The target is a type II toxin-antitoxin system RelE/ParE family toxin from Bacteroidia.

Target sequence: MKNTCKVIWSFEAVDNLDAIINWLEKNWSEKEIKKFLLKLKNQIKIIQNQPLSFPKSQFIAARKSVLSKHLTIYYNYKEESIYILSIFDSRQALQKLIK

Starting nanobody sequence: QVQLQESGGGSVQPGGSLTLSCAASGYTSSILASGWFRQAPGKENEGVAAIKTSDGSTTYADSVKGRFTISRDNAKDTVYLRMNSLKPEDTAIYYCASSEIPSRSKVGMDYWGQGTQVTVSS

Here is the predicted structure of the unmutated complex.
């Protein structure tokens, strides 16, 4: 049976992805970029198959799915659609606060 | 699933023009980025141009900047590559690709067409 859940990305989530890819392109090989993108796609597929299985955030109206040690996908599920709200990078968020 | 079909390839003399088309069918609402890639004989597949569905932003390989233009017709689920001032080194099989994430990178592409031959020779 095909997964028919739509995946909709907020502007913030698209900007987060762009920032991550740009950082990887400056600091890592194409092999590492490929690994990241495959991991991201696989995690989104897991969310699509089991959208209610991930814990809710205590502070915002969103569920969270850990992608890696430093990266977390924040999303909502409503009306048969997955809304990717942000890809949070704990290292970059701290840096923004310091500035 | 998404299916991609290229058209518009062929033979042309140096300095000529071609426009490639890439028609998408199936679950096309899942497409968040599209691109054109090419593989010349004996060379690796390289990115030519890409476009995001979200904001229409584009990227081009340095070798084609100013000569090639990527565009998208959302009503027809079709992406185009207008190729002007063609050179013999543009000879390649051109592939359309699309992604379910908003990434223009080759490694992020999920669906690929069968390819269309473009030949530029005197």
């Amino acid at each position: 049976m095909k997964n028919t859940c739509k995946v909709i990305w907020s502007f913030e989530a698209v900007d987060n992805l762009d920032a991550i890819i740009n950082w990887l392109e400056k600091n890592w090989s194409e092999k590492e970029i490929k690994k990241f993108l495959l991991k991201l796609k696989n995690q989104i597929k897991i969310i699509q198959n089991q959208p209610l299985s991930f814990p809710k955030s205590q502070f915002i109206a969103a569920r969270k799915s850990v992608l890696s040690k430093h990266l977390t996908i924040y999303y909502n599920y409503k009306e048969e659609s997955i809304y990717i709200l942000s890809i949070f990078d704990s290292r970059q968020a701290l840096q923004k606060l310091i500035k | 699933q998404v299916q991609l079909q290229e058209s518009g390839g062929g033979s042309v003399q140096p300095g000529g023009s071609l426009t490639l088309s890439c028609a998408a069918s199936g679950y096309t609402s899942s497409i968040l980025a599209s691109g054109w890639f090419r593989q010349a004989p004996g060379k690796e597949n390289e990115g030519v141009a890409a476009i995001k569905t979200s904001d229409g932003s584009t990227t081009y390989a340095d070798s084609v900047k100013g000569r090639f233009t990527i565009s998208r017709d959302n009503a027809k689920d079709t992406v185009y590559l207008r190729m002007n001032s063609l050179k013999p080194e543009d000879t390649a099989i051109y592939y359309c690709a699309s992604s379910e994430i908003p990434s223009r990178s080759k490694v992020g592409m999920d669906y690929w067409g069968q390819g269309t031959q473009v030949t530029v020779s005197s």

Every structure and binding outcome here is a computed prediction, not a measurement.

The first design changes Val107→Leu in the nanobody's CDR3 loop (numbering is sequential along each chain), and it is predicted to improve binding. Valine rests against the target's Glu30, Ile33 and Lys34, while leucine keeps to Glu30 and Ile33. With no new partner involved, the longer side chain may simply fit this helix better. This design becomes the running best.

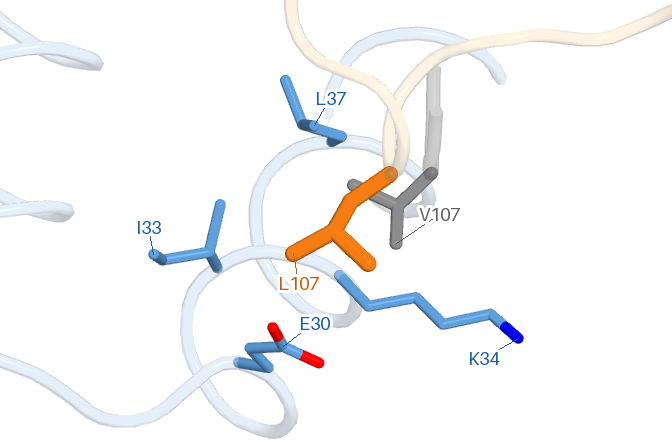
Val107→Leu, with the old side chain in gray, the new one in orange, and target residues Glu30, Ile33, Lys34 and Leu37 in blue. Throughout, dashed lines are the polar contacts of just the one model drawn; a bond that most other predictions lack is treated as absent in the text.

Lys52→Gly, in CDR2, brings a large predicted loss. The lysine lies against the target's Val14 and forms a salt bridge with its Asp18. Glycine has no side chain to do either job, and the model cannot place the resulting nanobody with confidence. Lys52 stays.

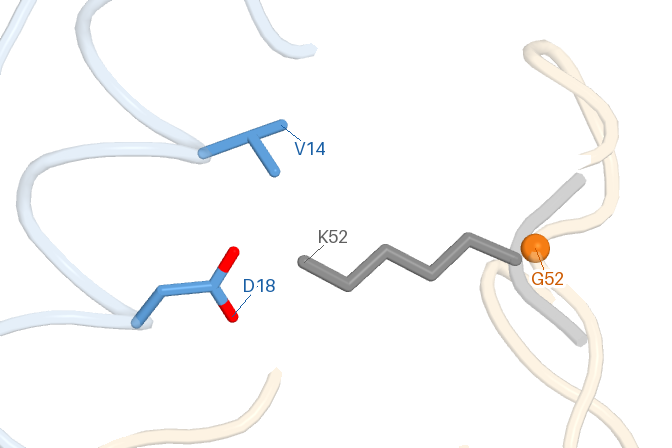
Lys52→Gly, laid onto the earlier design's pose, with target residues Val14 and Asp18.

In CDR3, Asp110→Lys is expected to hurt badly. Aspartate sits against the target's Lys41 and pairs with its positive charge. Reversing the charge would put two lysines close together, and their repulsion may be why no reliable binding pose emerges. The running best keeps its aspartate.

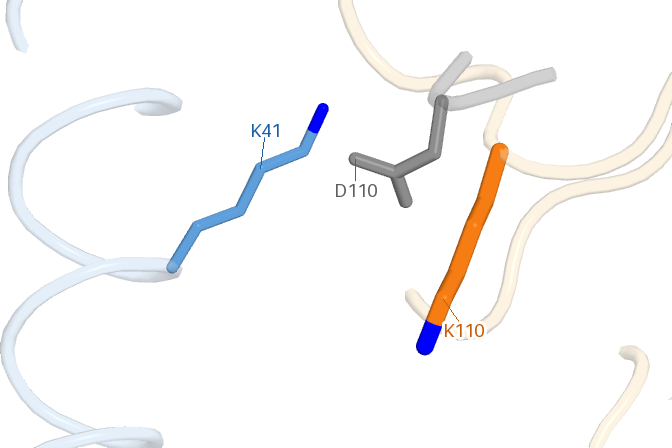
Asp110→Lys, shown with the target's Lys41.

With Leu107→Ile, the nanobody is far less likely to bind, by the model. Isoleucine still meets the target's Glu30, but it trades Ile33 for Lys34 and Leu37. Both isoleucine and valine branch right next to the backbone, and both trail leucine, which suggests that this spot prefers a branch farther out. Leucine is retained.

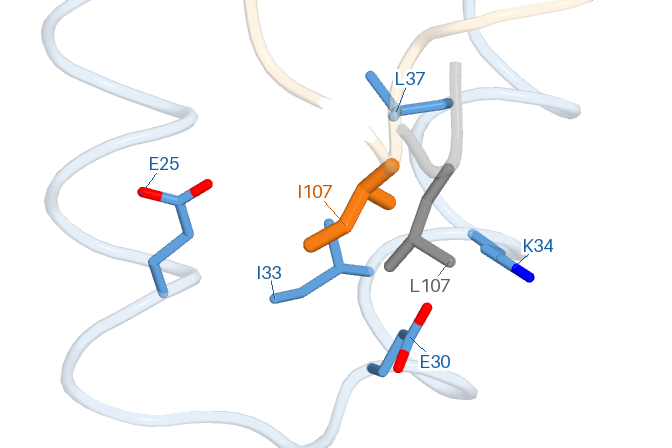
Leu107→Ile among target residues Glu25, Glu30, Ile33, Lys34 and Leu37.

The next design pairs Leu32→Ile in CDR1 with Lys106→Tyr in CDR3, and is predicted to impair binding sharply. Leu32 only grazes the target's Val7 and Trp9, whereas isoleucine settles against Trp9. Tyrosine turns a faint contact with the target's Glu30 into packing and a hydrogen bond, and the nanobody's Arg104 gains a salt bridge to the target's Asp18. These added contacts do not explain the loss, and neither change can be singled out. Both are dropped.

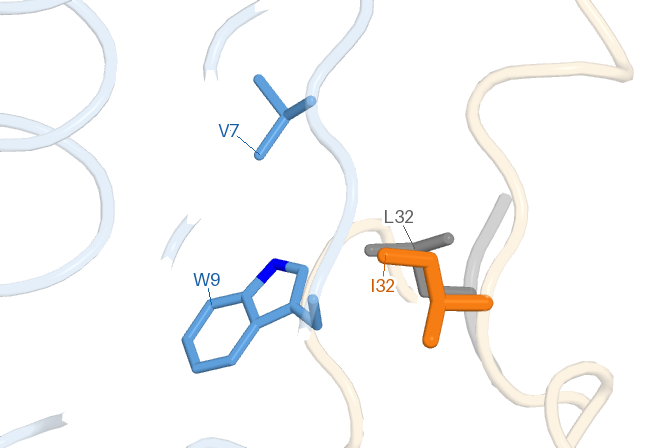
Leu32→Ile beside the target's Val7 and Trp9.

Pro102→Tyr, in CDR3, is a large predicted loss. Proline nestles against a hydrophobic patch made of the target's Trp9, Val14 and Leu17, while the tyrosine design has no trustworthy pose. Proline's compact ring probably both fits the patch and holds the loop in shape, which a bulky aromatic side chain would struggle to copy. Pro102 remains.

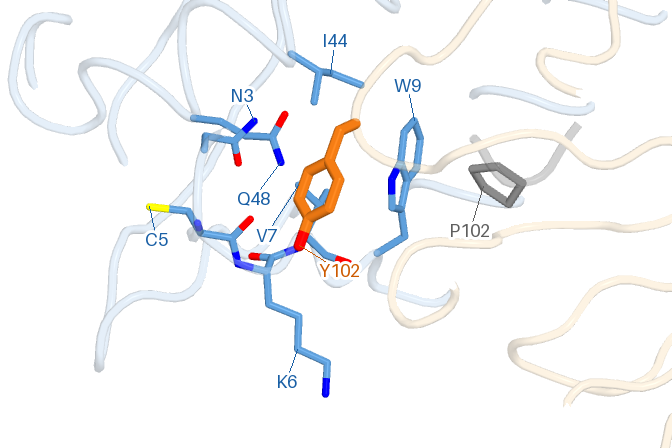
Pro102→Tyr, laid onto the earlier design's pose, with target residues including Cys5, Val7, Trp9, Ile44 and Gln48.

Farther along CDR3, Met109→Trp is expected to hurt a great deal. Methionine makes only glancing contact with the target's Lys41, yet with tryptophan the model no longer settles on a complex. So slight a contact explains little, though the large ring might disturb the loop's own packing. The change is discarded.

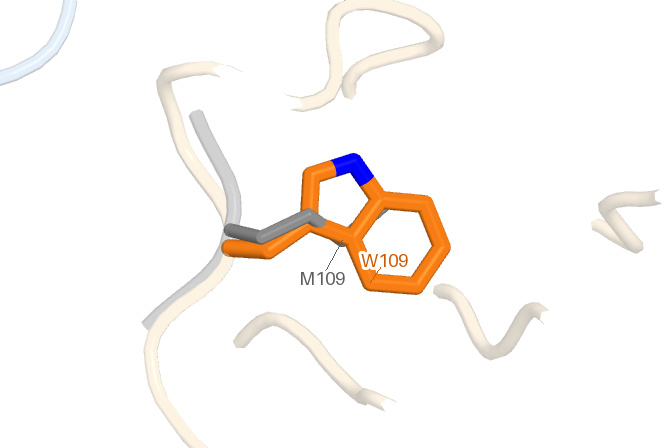
Met109→Trp, with no target residue near enough to be drawn.

Two CDR2 changes, Lys52→Arg and Ser54→Gln, together give a predicted gain. Arginine preserves lysine's contact with the target's Val14 and its salt bridge to Asp18. Where serine had no lasting partner, glutamine lies along the target's Ile8 and Trp9 and hydrogen bonds to the Trp9 backbone. An amide is well suited to the exposed backbone of a strand, but the two changes are not tested apart, so the credit belongs to the pair. Both join the running best.

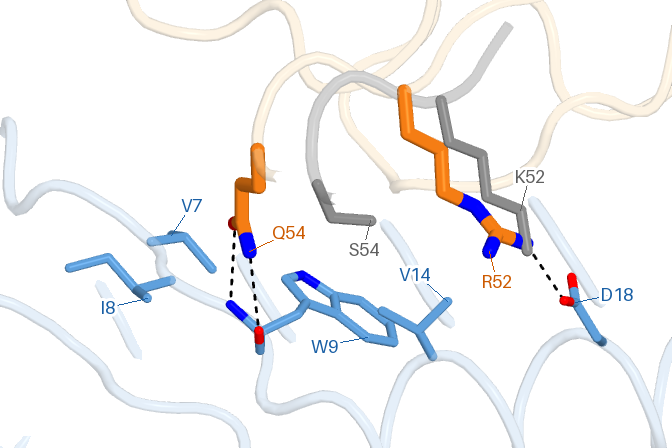
Lys52→Arg and Ser54→Gln with target residues Val7, Ile8, Trp9, Val14 and Asp18.

Ser99→Pro, near the start of CDR3, is predicted to impair binding severely. Serine just brushes the target's Lys41, and proline makes no consistent contact. The nanobody's Gly108 also loses its backbone hydrogen bond to Lys41, hinting that proline's constrained backbone reshapes the loop. Ser99 is kept.

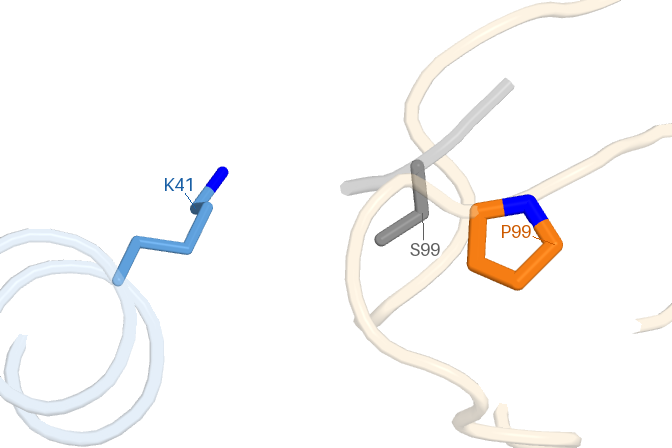
Ser99→Pro, shown with the target's Lys41.

Lys106→Arg leaves predicted binding about the same. Lysine has no stable partner in the running best, while arginine forms a salt bridge with the target's Glu30, and the nanobody's Arg104 picks up another with the target's Asp18. Surface charges give up favorable contact with water when they pair, which may cancel the benefit. The running best is unchanged.

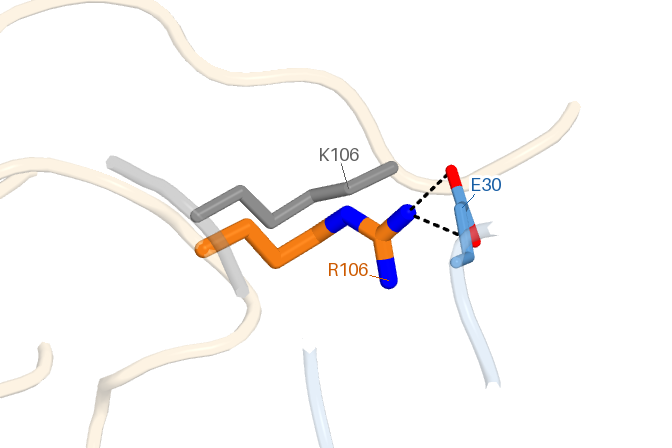
Lys106→Arg beside the target's Glu30.

Ile101→Phe, in CDR3, makes the design much less likely to bind, by the model. Isoleucine presses against the target's Trp9, Leu40 and Lys41. Phenylalanine keeps these and adds Leu37, but the nanobody's Asp110 stops packing against Lys41. The ring may crowd the arrangement around that lysine, and Ile101 stays.

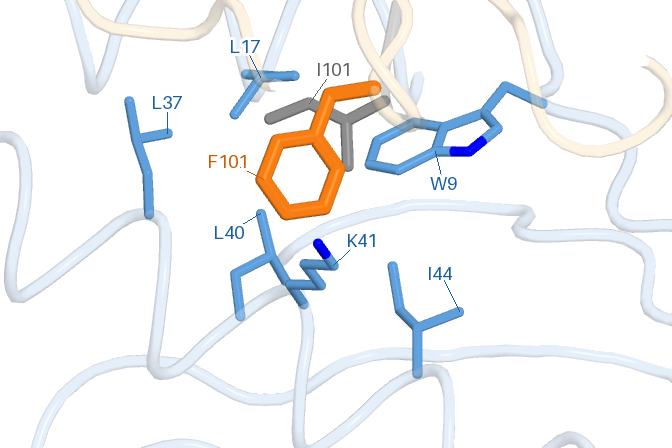
Ile101→Phe among target residues Trp9, Leu17, Leu37, Leu40, Lys41 and Ile44.

Combining Arg52→His in CDR2 with Ser103→Gly in CDR3 produces a large predicted loss. Histidine, shorter and mostly uncharged, gives up the salt bridge to the target's Asp18 and hardly reaches Val14. Position 103 skims the target's Leu17 and Ile21 either way. The pose shifts, and the nanobody's Gln54 loses its packing against the target's Trp9. The missing charge is a plausible cause, although glycine could also loosen CDR3. Neither change is kept.

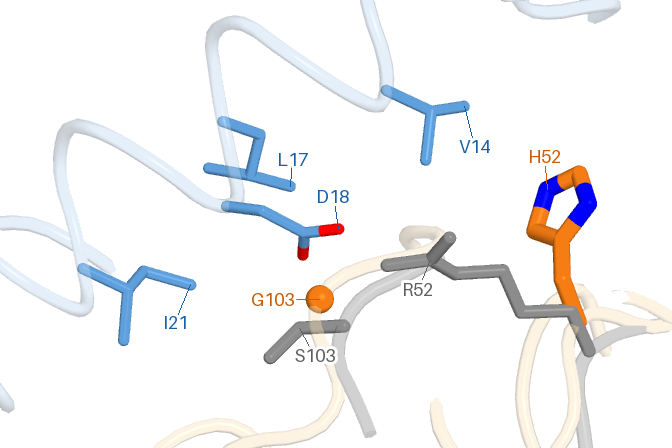
Arg52→His and Ser103→Gly with target residues Val14, Leu17, Asp18 and Ile21.

Gly108→Ala, in CDR3, is expected to help. The backbone hydrogen bond to the target's Lys41 survives, and the nanobody's Ser105 gains a hydrogen bond to the target's Glu25. Alanine allows fewer backbone shapes than glycine, so it may steady the loop while adding little bulk. Ala108 enters the running best.

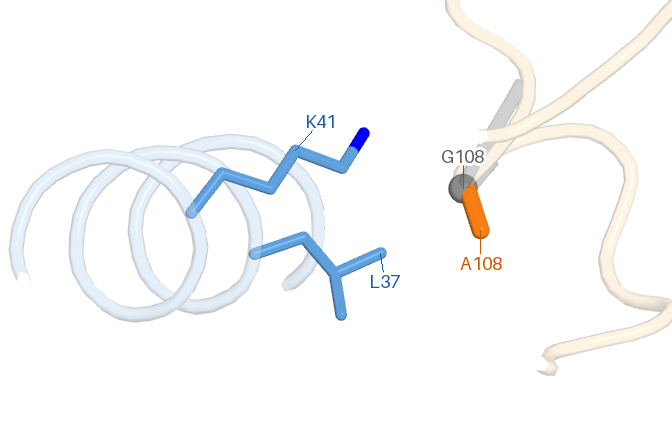
Gly108→Ala beside the target's Leu37 and Lys41.

A design with Arg52→Gly and Ala108→Tyr is predicted to impair binding greatly. Glycine abandons the target's Val14 and Asp18, while tyrosine exchanges the backbone hydrogen bond to the target's Lys41 for packing against Ile33 and Leu37. The nanobody's Gln54 gains a hydrogen bond to the target's Val7 backbone but stops packing against Trp9. Its Glu100 and Ser105 also lose their links to the target's Lys45 and Glu25, respectively. Glycine at 52 was already costly alone, so tyrosine's share is unclear. Both are set aside.

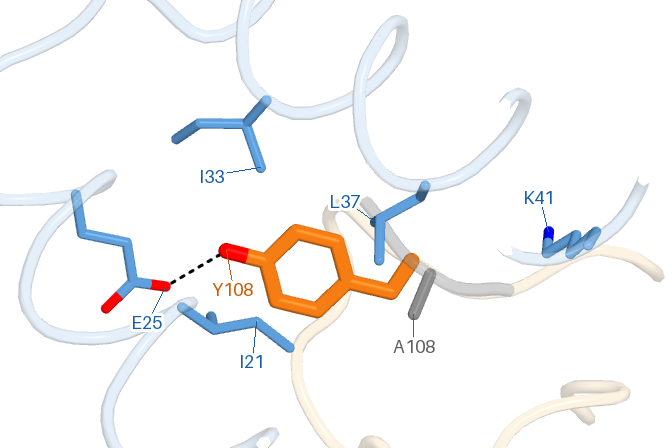
Ala108→Tyr among target residues Ile21, Glu25, Ile33, Leu37 and Lys41.

Gln54→Tyr with Pro102→Ile is expected to hurt substantially. Tyrosine only brushes the target's Ile8, Trp9 and Ser10, without glutamine's hydrogen bond to the strand. Isoleucine holds the target's Trp9 and Val14 but misses Leu17. Next door, the nanobody's Ile101 slips off Trp9 and Leu17, and its Glu100 loses the salt bridge to the target's Lys45. Both loops seem to fit less closely, though either change could be responsible. The running best stands.

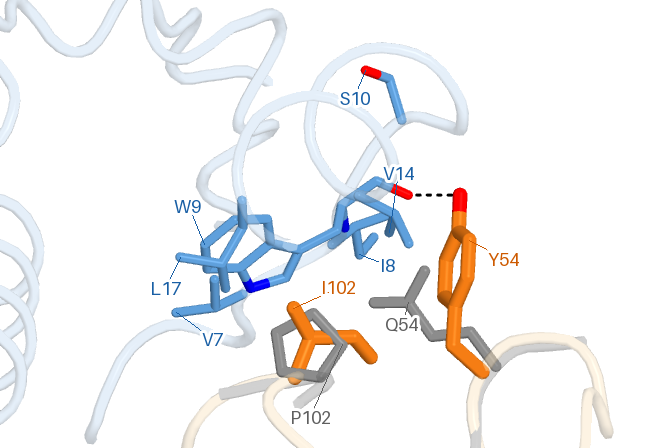
Pro102→Ile and Gln54→Tyr with target residues Val7, Ile8, Trp9, Ser10, Val14 and Leu17.

Pro102→Met and Asp110→Glu together make binding far less likely, by the model. Methionine keeps only the target's Trp9 from proline's patch, while glutamate maintains both packing and the salt bridge with the target's Lys41. The nanobody's Glu100 now pairs with Lys41 too, but Ala108 loses its backbone hydrogen bond there, and Ile101 moves from the target's Leu17 to Leu37. This looks like a rearranged loop, with the cost of each change unresolved. Neither is carried forward.

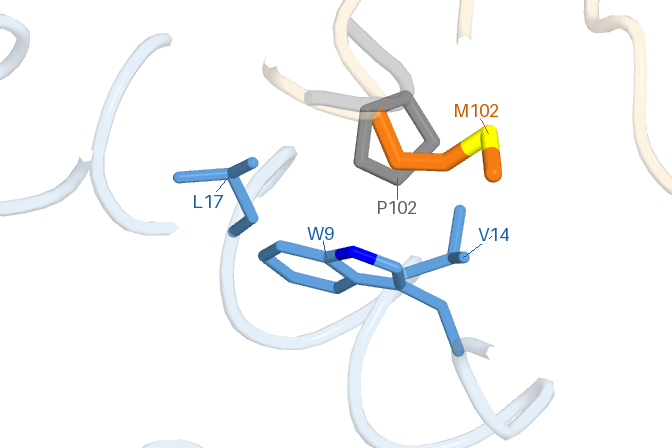
Pro102→Met with the target's Trp9, Val14 and Leu17.

Lys106→Arg, now tried with Ala108 in place, is predicted to make little difference. Arginine again forms a salt bridge with the target's Glu30 where lysine has no persistent contact, and again the extra pairing brings no clear advantage. Lys106 stays.

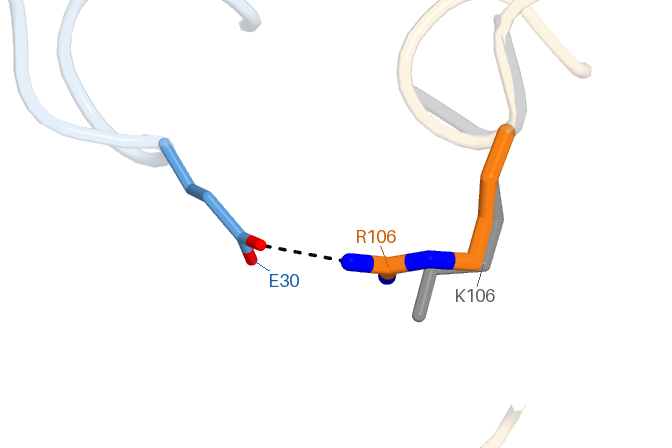
Lys106→Arg, shown with the target's Glu30.

The best design overall carries Lys52→Arg, Ser54→Gln, Val107→Leu and Gly108→Ala. It is predicted to bind far better than the starting nanobody, and the model is confident in its interface.

Final nanobody sequence: QVQLQESGGGSVQPGGSLTLSCAASGYTSSILASGWFRQAPGKENEGVAAIRTQDGSTTYADSVKGRFTISRDNAKDTVYLRMNSLKPEDTAIYYCASSEIPSRSKLAMDYWGQGTQVTVSS

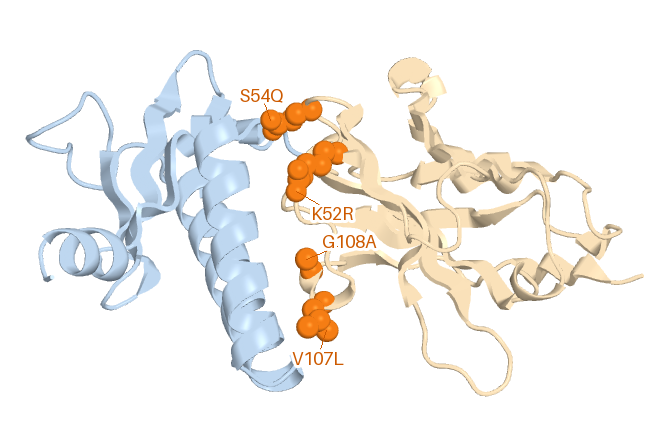
The whole final complex, with the target in pale blue, the nanobody in pale orange, and side chains that differ from the start as orange spheres.

The predictions favor a binder that covers the target's Trp9, Val14 and Leu17 with compact hydrophobic side chains, here Ile101 and Pro102. In CDR2, they favor a long, positive residue at 52 facing the target's Asp18, with the best result coming from Arg52 together with Gln54, whose amide bonds to the target's strand. The target's Lys41 is the other focus, met by the binder's acidic Asp110 and the backbone of a small residue at 108, preferably alanine. Leucine is the best of the shapes tried at 107, against the target's Glu30, Ile33 and Lys34. The binder's Asp55, Glu100 and Ser105 complete the modeled interface at the target's Phe11, Lys45 and Glu25, respectively, though their importance is untested.

The same predictions argue against removing the charge at 52, reversing it at 110, replacing Pro102, putting proline at 99 or isoleucine at 107, and adding aromatic bulk at 101 or 109. Extra contacts alone, such as a salt bridge from 106, do not ensure a predicted gain. The designs expected to help make modest changes that leave the contacts with the target's Trp9, Asp18 and Lys41 intact.